# Shaping a minibinder against a methyltransferase

The target was methylated-DNA--protein-cysteine methyltransferase from Cloacimonadota bacterium.

Target sequence: MKFKQSLLKTDIGNLLLTFSDEGIHTIQFNAKDGDVIFEQSDKNQYVDQLEEYFLGKRKSFDFPFILVGTPFQVSVWKYIQKIPFGKTQTYKEIAEGIEHTGSSRAVGNALHVNPIPIVIPCHRVIRSDGGLGGFGGGIHLKQKLLEFEKEHV

Starting binder: MESEEEREFIEAFKKVVFELMDEAESEKDVEHALISIMGQFGKESQKELLKEVLAKLEAEGIRTELQQFMAREVRNLLEKVSQ

Predicted complex (target, then binder):
Amino acid sequence: MKFKQSLLKTDIGNLLLTFSDEGIHTIQFNAKDGDVIFEQSDKNQYVDQLEEYFLGKRKSFDFPFILVGTPFQVSVWKYIQKIPFGKTQTYKEIAEGIEHTGSSRAVGNALHVNPIPIVIPCHRVIRSDGGLGGFGGGIHLKQKLLEFEKEHV
Amino acid sequence: MESEEEREFIEAFKKVVFELMDEAESEKDVEHALISIMGQFGKESQKELLKEVLAKLEAEGIRTELQQFMAREVRNLLEKVSQ
């Protein structure tokens, strides 16, 4: 399998996209030029759609992606894809939605290791008390993404 | 505070990667598990996790063709991230 990467500049920092002919596998926050280890591609559907998203012109993605995780993790990630741009759900609501009531902590753990943030919108999942909870790229990026989406609904 | 959150993230993801590697039945499974390491972390964390994966493989024994493929791919990625 041959991997390629794109380094995408955004208002929340640099993103490193890793993809193959199967689809996008990962998005990394806070990326640097030195983080590129595979063939770099500057023009592709992943860059195009993410640029449209950060302009507020795209609210969902239609390119293929590869989710790598346990069956439970994949069920969580597939469920949260349904959360619309500019909307949120709670960890408790996700646990109930995947028919694992009482598993809010396990849901949080699954979201923490989301390999394709933004596309799989783990930033849209918050605590019942309104607190943000954790985020793989840091809580400040989660806040920025939520504020961005609210402004562009 | 950020280092504690980063440590928790690394430990949670390490468990996922080890589970995926233990359950791998094909070269594609191995490639998918390893690439998820690359996309989650910066180079220092990538090196640390890849070294831990390699140590786990070596401790368990590198005998099957799939285990040999795993070890080769981990070493190749370690070289790339160490540049």
């Amino acid at each position: 399998m041959k991997f390629k990467q794109s380094l995408l500049k955004t208002d929340i920092g640099n993103l490193l996209l890793t993809f193959s002919d199967e689809g996008i596998h990962t998005i990394q926050f806070n990326a640097k030029d030195g983080d590129v280890i595979f063939e770099q591609s500057d023009k592709n559907q992943y860059v195009d759609q993410l640029e449209e998203y950060f302009l507020g012109k795209r609210k969902s993605f239609d390119f293929p992606f590869i989710l790598v995780g346990t069956p439970f993790q994949v069920s969580v990630w597939k469920y949260i894809q349904k959360i619309p741009f500019g909307k949120t759900q709670t960890y408790k609501e996700i646990a109930e939605g995947i028919e694992h009531t009482g598993s809010s902590r396990a849901v949080g753990n699954a979201l923490h290791v989301n390999p394709i943030p933004i596309v799989i919108p783990c930033h849209r999942v918050i605590r019942s008390d309104g607190g943000l909870g954790g985020f793989g790229g840091g809580i400040h990026l989660k806040q920025k993404l939520l504020e961005f989406e609210k402004e562009h609904v | 505070m950020e280092s504690e959150e980063e440590r928790e993230f690394i430990e949670a993801f390490k468990k996922v990667v080890f589970e995926l590697m233990d359950e791998a039945e094909s070269e594609k499974d191995v490639e998918h598990a390893l690439i998820s390491i690359m996309g989650q972390f910066g180079k220092e964390s990538q090196k640390e996790l890849l070294k831990e994966v390699l140590a786990k493989l070596e401790a368990e024994g590198i005998r099957t063709e799939l285990q040999q493929f795993m070890a080769r791919e981990v070493r190749n990625l370690l070289e790339k991230v160490s540049q």

Nothing was measured in a lab: the structures were predicted, and each effect was judged by how a model scored the interface.

## Helix 2 and its surroundings

We began with L20→S and I35→F. The binder's L20 had rested on the target's V68 and G69, and I35 on its F3, T18, H25 and F38. The predicted effect was negative. F35 kept those partners, but S20 only grazed G69, so lost hydrophobic packing may have been part of the cost.

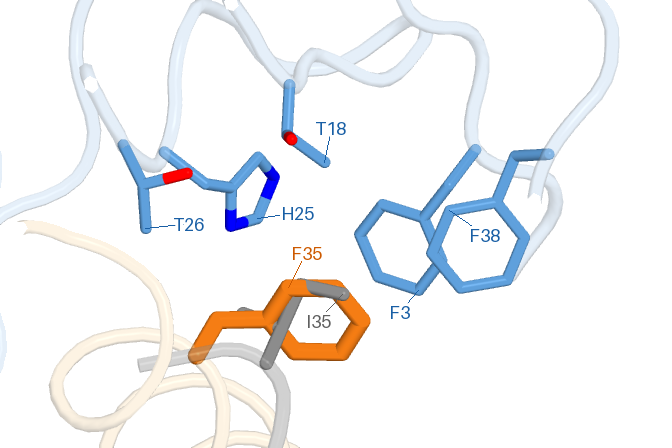
I35→F beside the target's F3, T18, H25 and F38, with the old side chain gray, the new one orange and target residues blue. Dashes in these pictures mark polar contacts in a single prediction; the text follows the consensus of the predictions, so the two can differ.

Next came H32→F, A33→L, M38→W and F41→M. H32 had touched the target's M1, I66 and V68 and hydrogen-bonded to its E22, F41's backbone had bonded to its Q28, and the others made little contact. The score hardly moved, so the parent, our best design so far, stayed. Both bonds disappeared, perhaps offset by F32 reaching the target's H25 and W38 its I37.

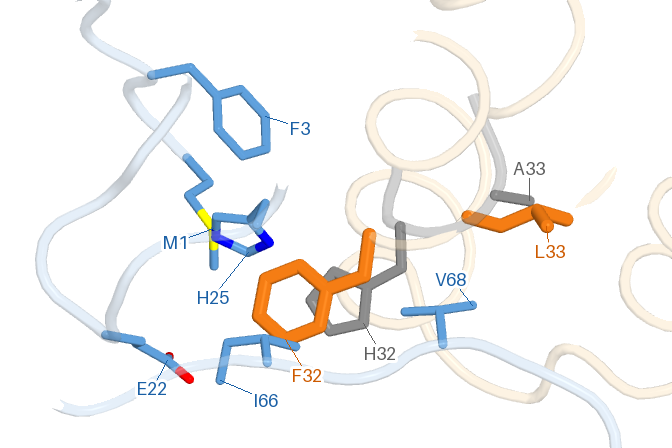
H32→F and A33→L near the target's M1, E22, H25, I66 and V68.

L20→Y with I35→F revisited the residues lying against the target's V68 and F3. This mutant was far less likely to bind, by the model. Y20 lost the target's G69, and F35 its T18 and H25. Two bulky rings may have kept the helices from seating.

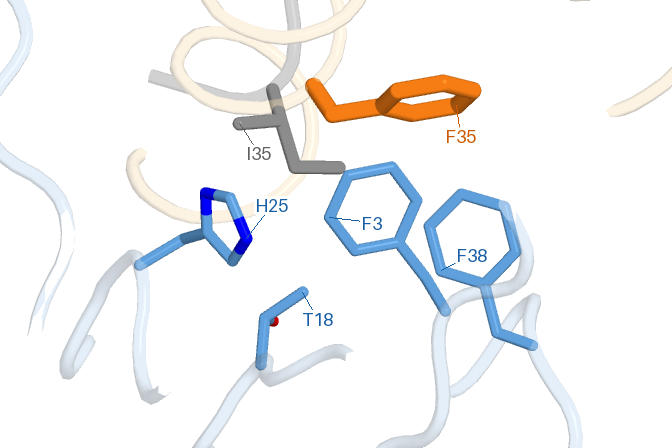
I35→F among the target's F3, T18, H25 and F38.

Now take E2→Y, E5→L and K80→F. E2 had no lasting contact, E5 brushed the target's H112, and K80 lay on its I37 and F38. The predicted effect was strongly negative. The model could not place this binder reliably, leaving no contacts to explain why.

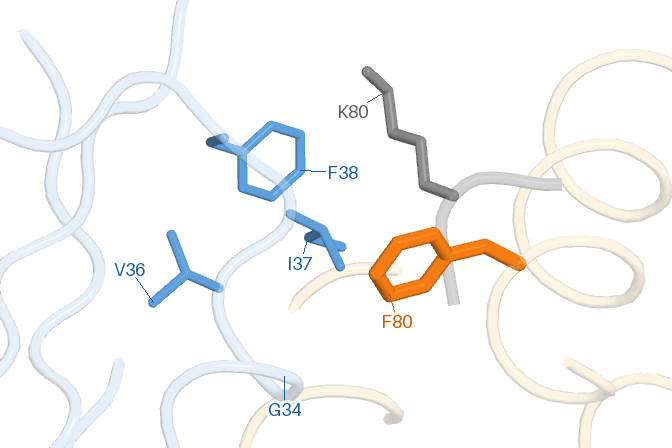
K80→F near the target's G34, V36, I37 and F38.

Another mutant combined E31→I, M38→A, G42→V and L77→M. E31 had bonded to the backbone of the target's M1 and L77 had leaned on its F38, while M38 and G42 sat at the margin. It was far inferior by the score. Again the binding mode was uncertain; valine may have strained a loop that glycine let bend.

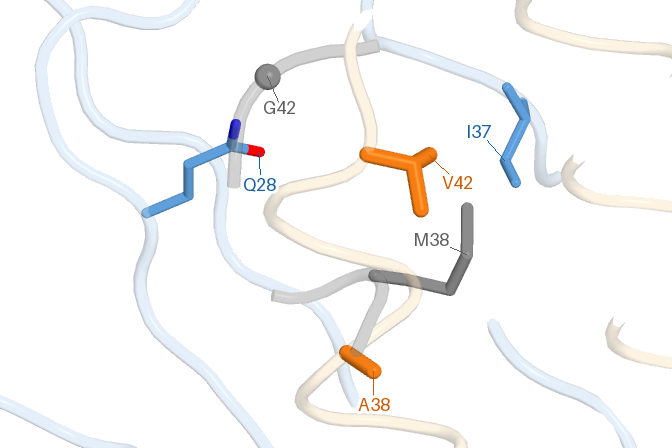
G42→V and M38→A, laid onto the parent's pose, near the target's Q28 and I37.

A33→V and G39→P replaced small residues that skimmed the target, A33 at V68 and G39 from T26 to Q28. Predicted binding was essentially unchanged. P39 settled against the target's T26 and Q28, but added contact brought no evident benefit.

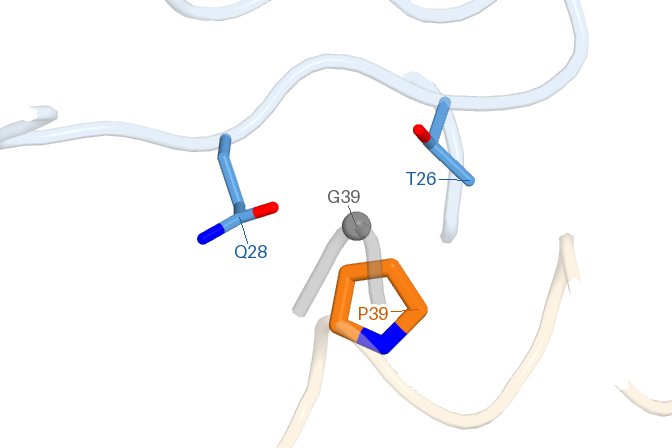
G39→P beside the target's T26 and Q28.

Then came E19→Y, L20→I, E31→L and M38→E. L20 and E31 had held the target's V68, G69 and M1, while E19 and M38 grazed its T70 and I37. The model judged this mutant less likely to bind. E38 hydrogen-bonded to the target's Q5 and T18, but the bond to M1 vanished and the binder's L77 left the target's F38. Partly burying a charge may have cost more than the new bonds repaid.

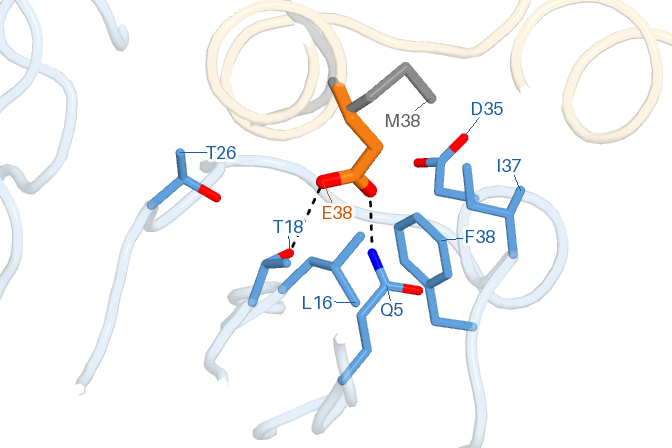
M38→E among the target's Q5, T18, I37 and F38.

H32→Y and S36→M changed the histidine bonded to the target's E22 and a serine barely reaching its T26 and V68. The predicted effect was positive, and this became the parent. Y32 kept the E22 bond and spread over the target's F3, H25, I66 and V68; M36 reached its P115. Tyrosine plausibly suited this site by offering both a ring and a hydrogen-bond donor, though the credit belonged to the pair.

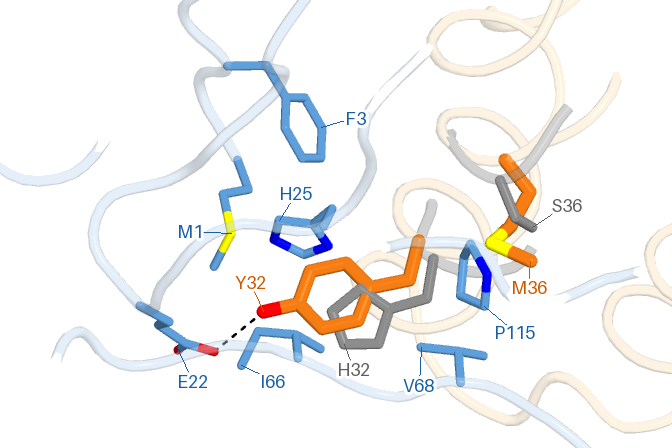
H32→Y and S36→M with the target's F3, E22, H25, I66, V68 and P115.

On that parent, I35→V shortened the side chain facing the target's F3, T18, H25 and F38, and Q40→T replaced one bonded to its backbone at I27 and P115. The mutant was superior by the score and was carried forward. V35 retained only F3 and H25, and T40 lost both bonds. The contacts did not explain the gain, though smaller residues may have eased the fit.

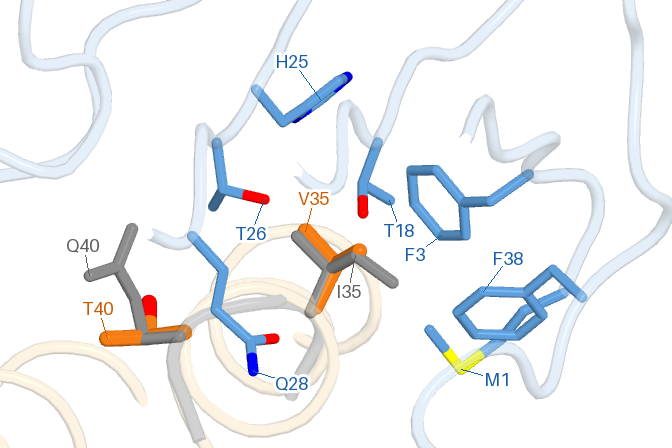
I35→V and Q40→T near the target's F3, H25, T26 and Q28.

E31→G and K43→M followed. E31 had been lying on the target's M1 and F3, and K43 hovering near its G34, D35 and I37. By the model, binding became less likely. G31 barely reached F3, and the binder's Y32 lost it too. Glycine may also have loosened helix 2.

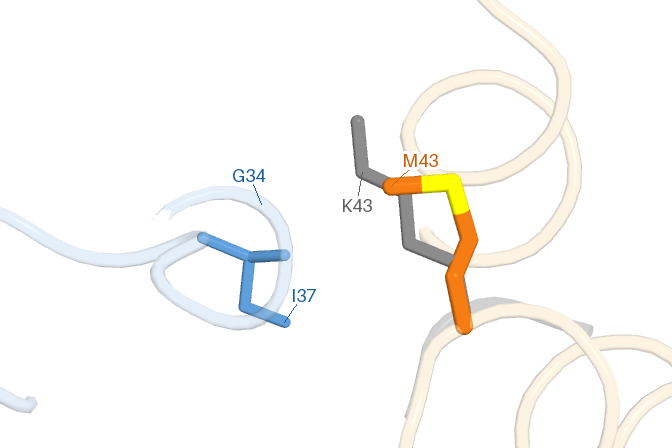
K43→M near the target's G34 and I37.

## Helix 1 and the flanking contacts

Consider E8→R, A12→L and V16→T. E8 and A12 had only brushed the target around H112, while V16 rested on its V113. This mutant was more likely to bind, by the model, and took over as parent. R8 hydrogen-bonded to the target's N109, L12 packed against that same residue, and T16 bonded to its Q73. Longer reach and matched polar groups probably anchored helix 1 together.

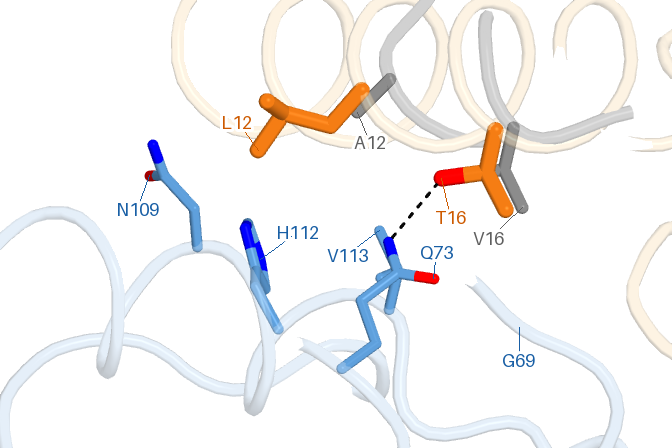
V16→T and A12→L with the target's Q73, N109, H112 and V113.

L12→V and M38→H altered residues resting on the target's N109 and on its I37 and F38, respectively. The predicted effect was sharply negative. V12 still packed, and H38 added bonds to the target's Q5 and D35 backbone, but the binder's G39 lost its backbone bond to the target's T26. As with glutamate, a polar residue at 38 may have disturbed helix 2.

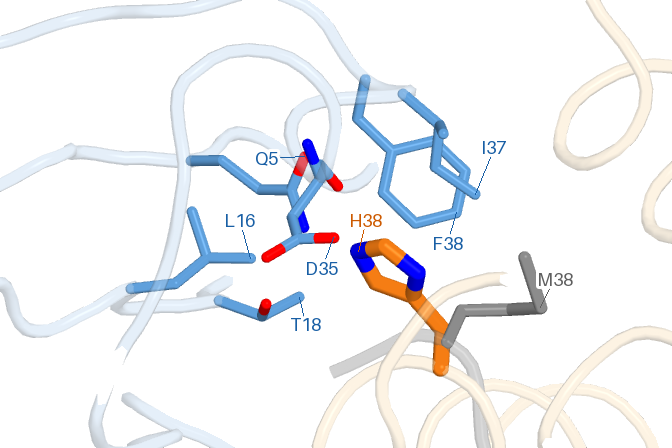
M38→H among the target's Q5, D35, I37 and F38.

The next substitutions were F13→M, F41→M, R63→K and L77→Y. F13 had touched the target's V113 and F41 had grazed its Q28; the other two had no persistent partner. By the score the mutant was superior, so it became the parent. M13 kept V113, M41's backbone bonded to Q28, and Y77 reached the target's F38. The binder's E5 also engaged the target's H112, G138 and I139, suggesting that a broader footprint helped.

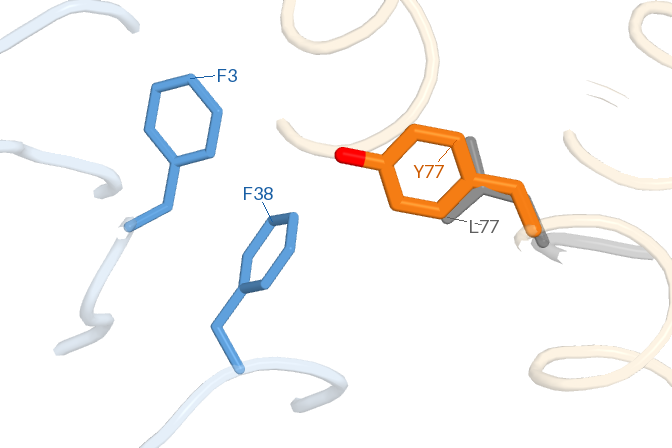
L77→Y near the target's F3 and F38.

L12→H and E19→F changed residues lying on the target's N109, H112 and V113, and on its T70, respectively. The predicted effect was neutral, and the parent stayed. H12 gave up H112 while F19 added the target's P71, possibly an even trade.

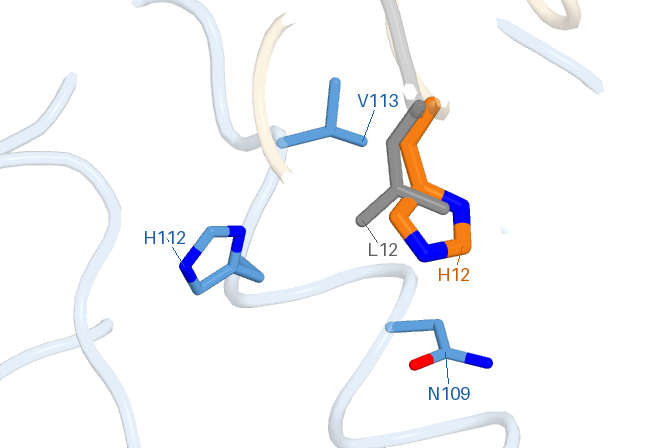
L12→H beside the target's N109, H112 and V113.

Then we had M13→A, T16→S, M36→A and K43→G. The methionines had covered the target's V113, V68 and P115; T16 had bonded to its Q73 and K43 to its G34 backbone. The result was inferior by the score. S16 kept its bond, but the other contacts faded, so the short side chains probably left gaps.

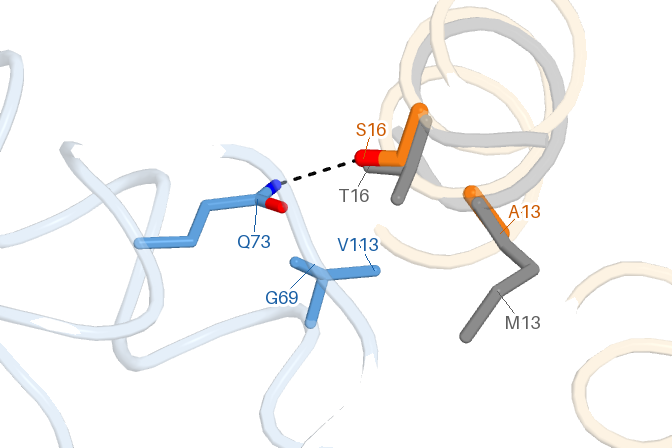
T16→S and M13→A near the target's G69, Q73 and V113.

With R8→I, E19→I and E31→D, the old residues had bonded to the target's N109 and H112, touched its T70, and bonded to its M1 backbone, respectively. The model rated binding about equally likely, and the parent was retained. D31 preserved the M1 bond and I19 the T70 contact. I8 merely packed on H112, suggesting arginine's bonds were dispensable.

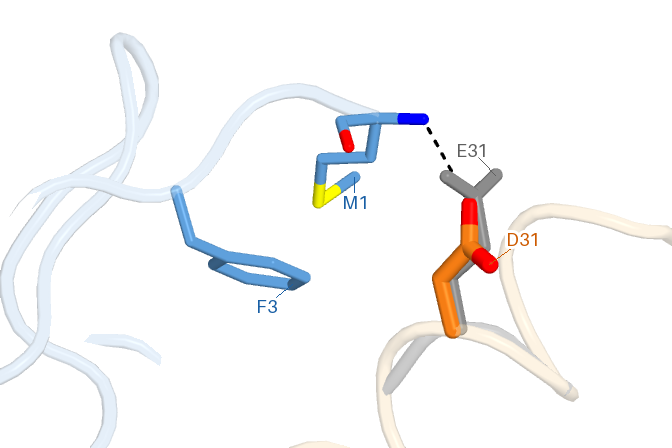
E31→D beside the target's M1 and F3.

R8→K and E19→M again changed the partners of the target's N109, H112 and T70. The score was much the same, leaving the parent in place. K8 still bonded to N109 and lay on H112, and M19 touched T70. Both positions appeared tolerant.

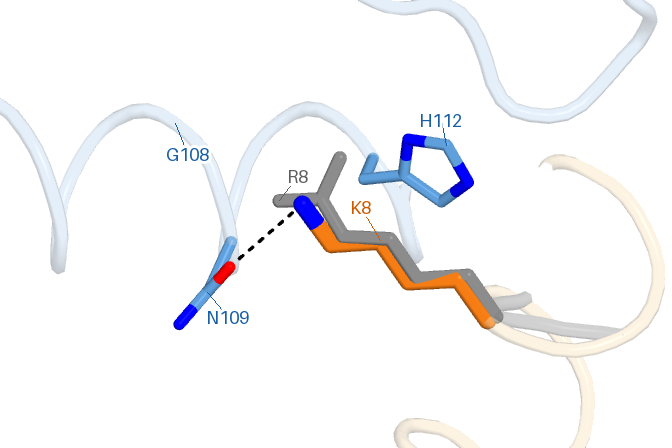
R8→K near the target's G108, N109 and H112.

R8→E, Y32→H, V35→I and K80→I spanned the interface. R8 had engaged the target's N109 and H112, Y32 its patch around E22, V35 its F3 and H25, and K80 its I37 backbone. The predicted effect was negligible, and the parent stood. E8 and I80 packed without hydrogen bonds; H32 kept E22 but lost H25 and I66. I35 regained the target's T18 and F38, perhaps compensating.

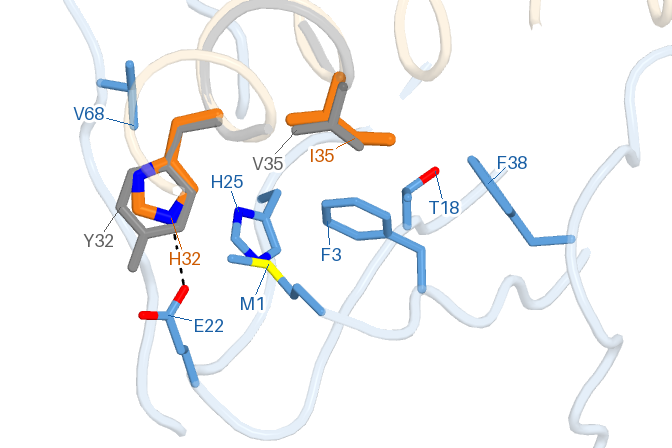
Y32→H and V35→I among the target's F3, T18, E22, H25, F38 and V68.

## What this target wants

The best design carried H32→Y, S36→M, I35→V, Q40→T, E8→R, A12→L, V16→T, F13→M, F41→M, R63→K and L77→Y. It was far superior to the start by the score, with a confidently predicted interface.

Final binder: MESEEERRFIELMKKTVFELMDEAESEKDVEYALVMIMGTMGKESQKELLKEVLAKLEAEGIKTELQQFMAREVRNYLEKVSQ

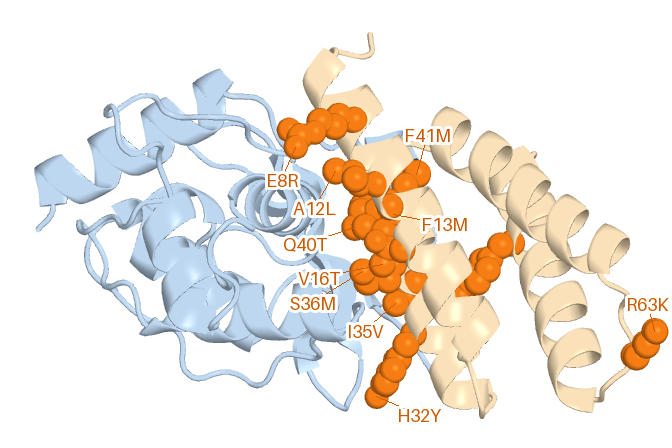
The final complex, with the target pale blue, the binder pale orange and side chains differing from the start as orange spheres.

Because substitutions came in groups, each preference is an inference. On binder helix 2, the predictions favored tyrosine or histidine at 32, bonding to the target's E22, and valine or isoleucine at 35, against its F3 and H25. They favored methionine at 36, over the target's V68 and P115, a large nonpolar residue at 38, by its I37, and an acidic residue at 31, beside its M1.

On helix 1, they favored leucine at 20, on the target's V68 and G69, substantial side chains at 12 and 13, around its V113, and a hydroxyl at 16, for its Q73. Binder positions 8 and 19 accepted varied chemistry. On the flank, Y77 against the target's F38 belonged to an improved design.

The predictions argued against mutants that put phenylalanine at binder position 35, placed glutamate or histidine at 38, replaced L20 or K43, or cut both 13 and 36 down to alanine. Extra hydrogen bonds alone did not assure better predicted binding.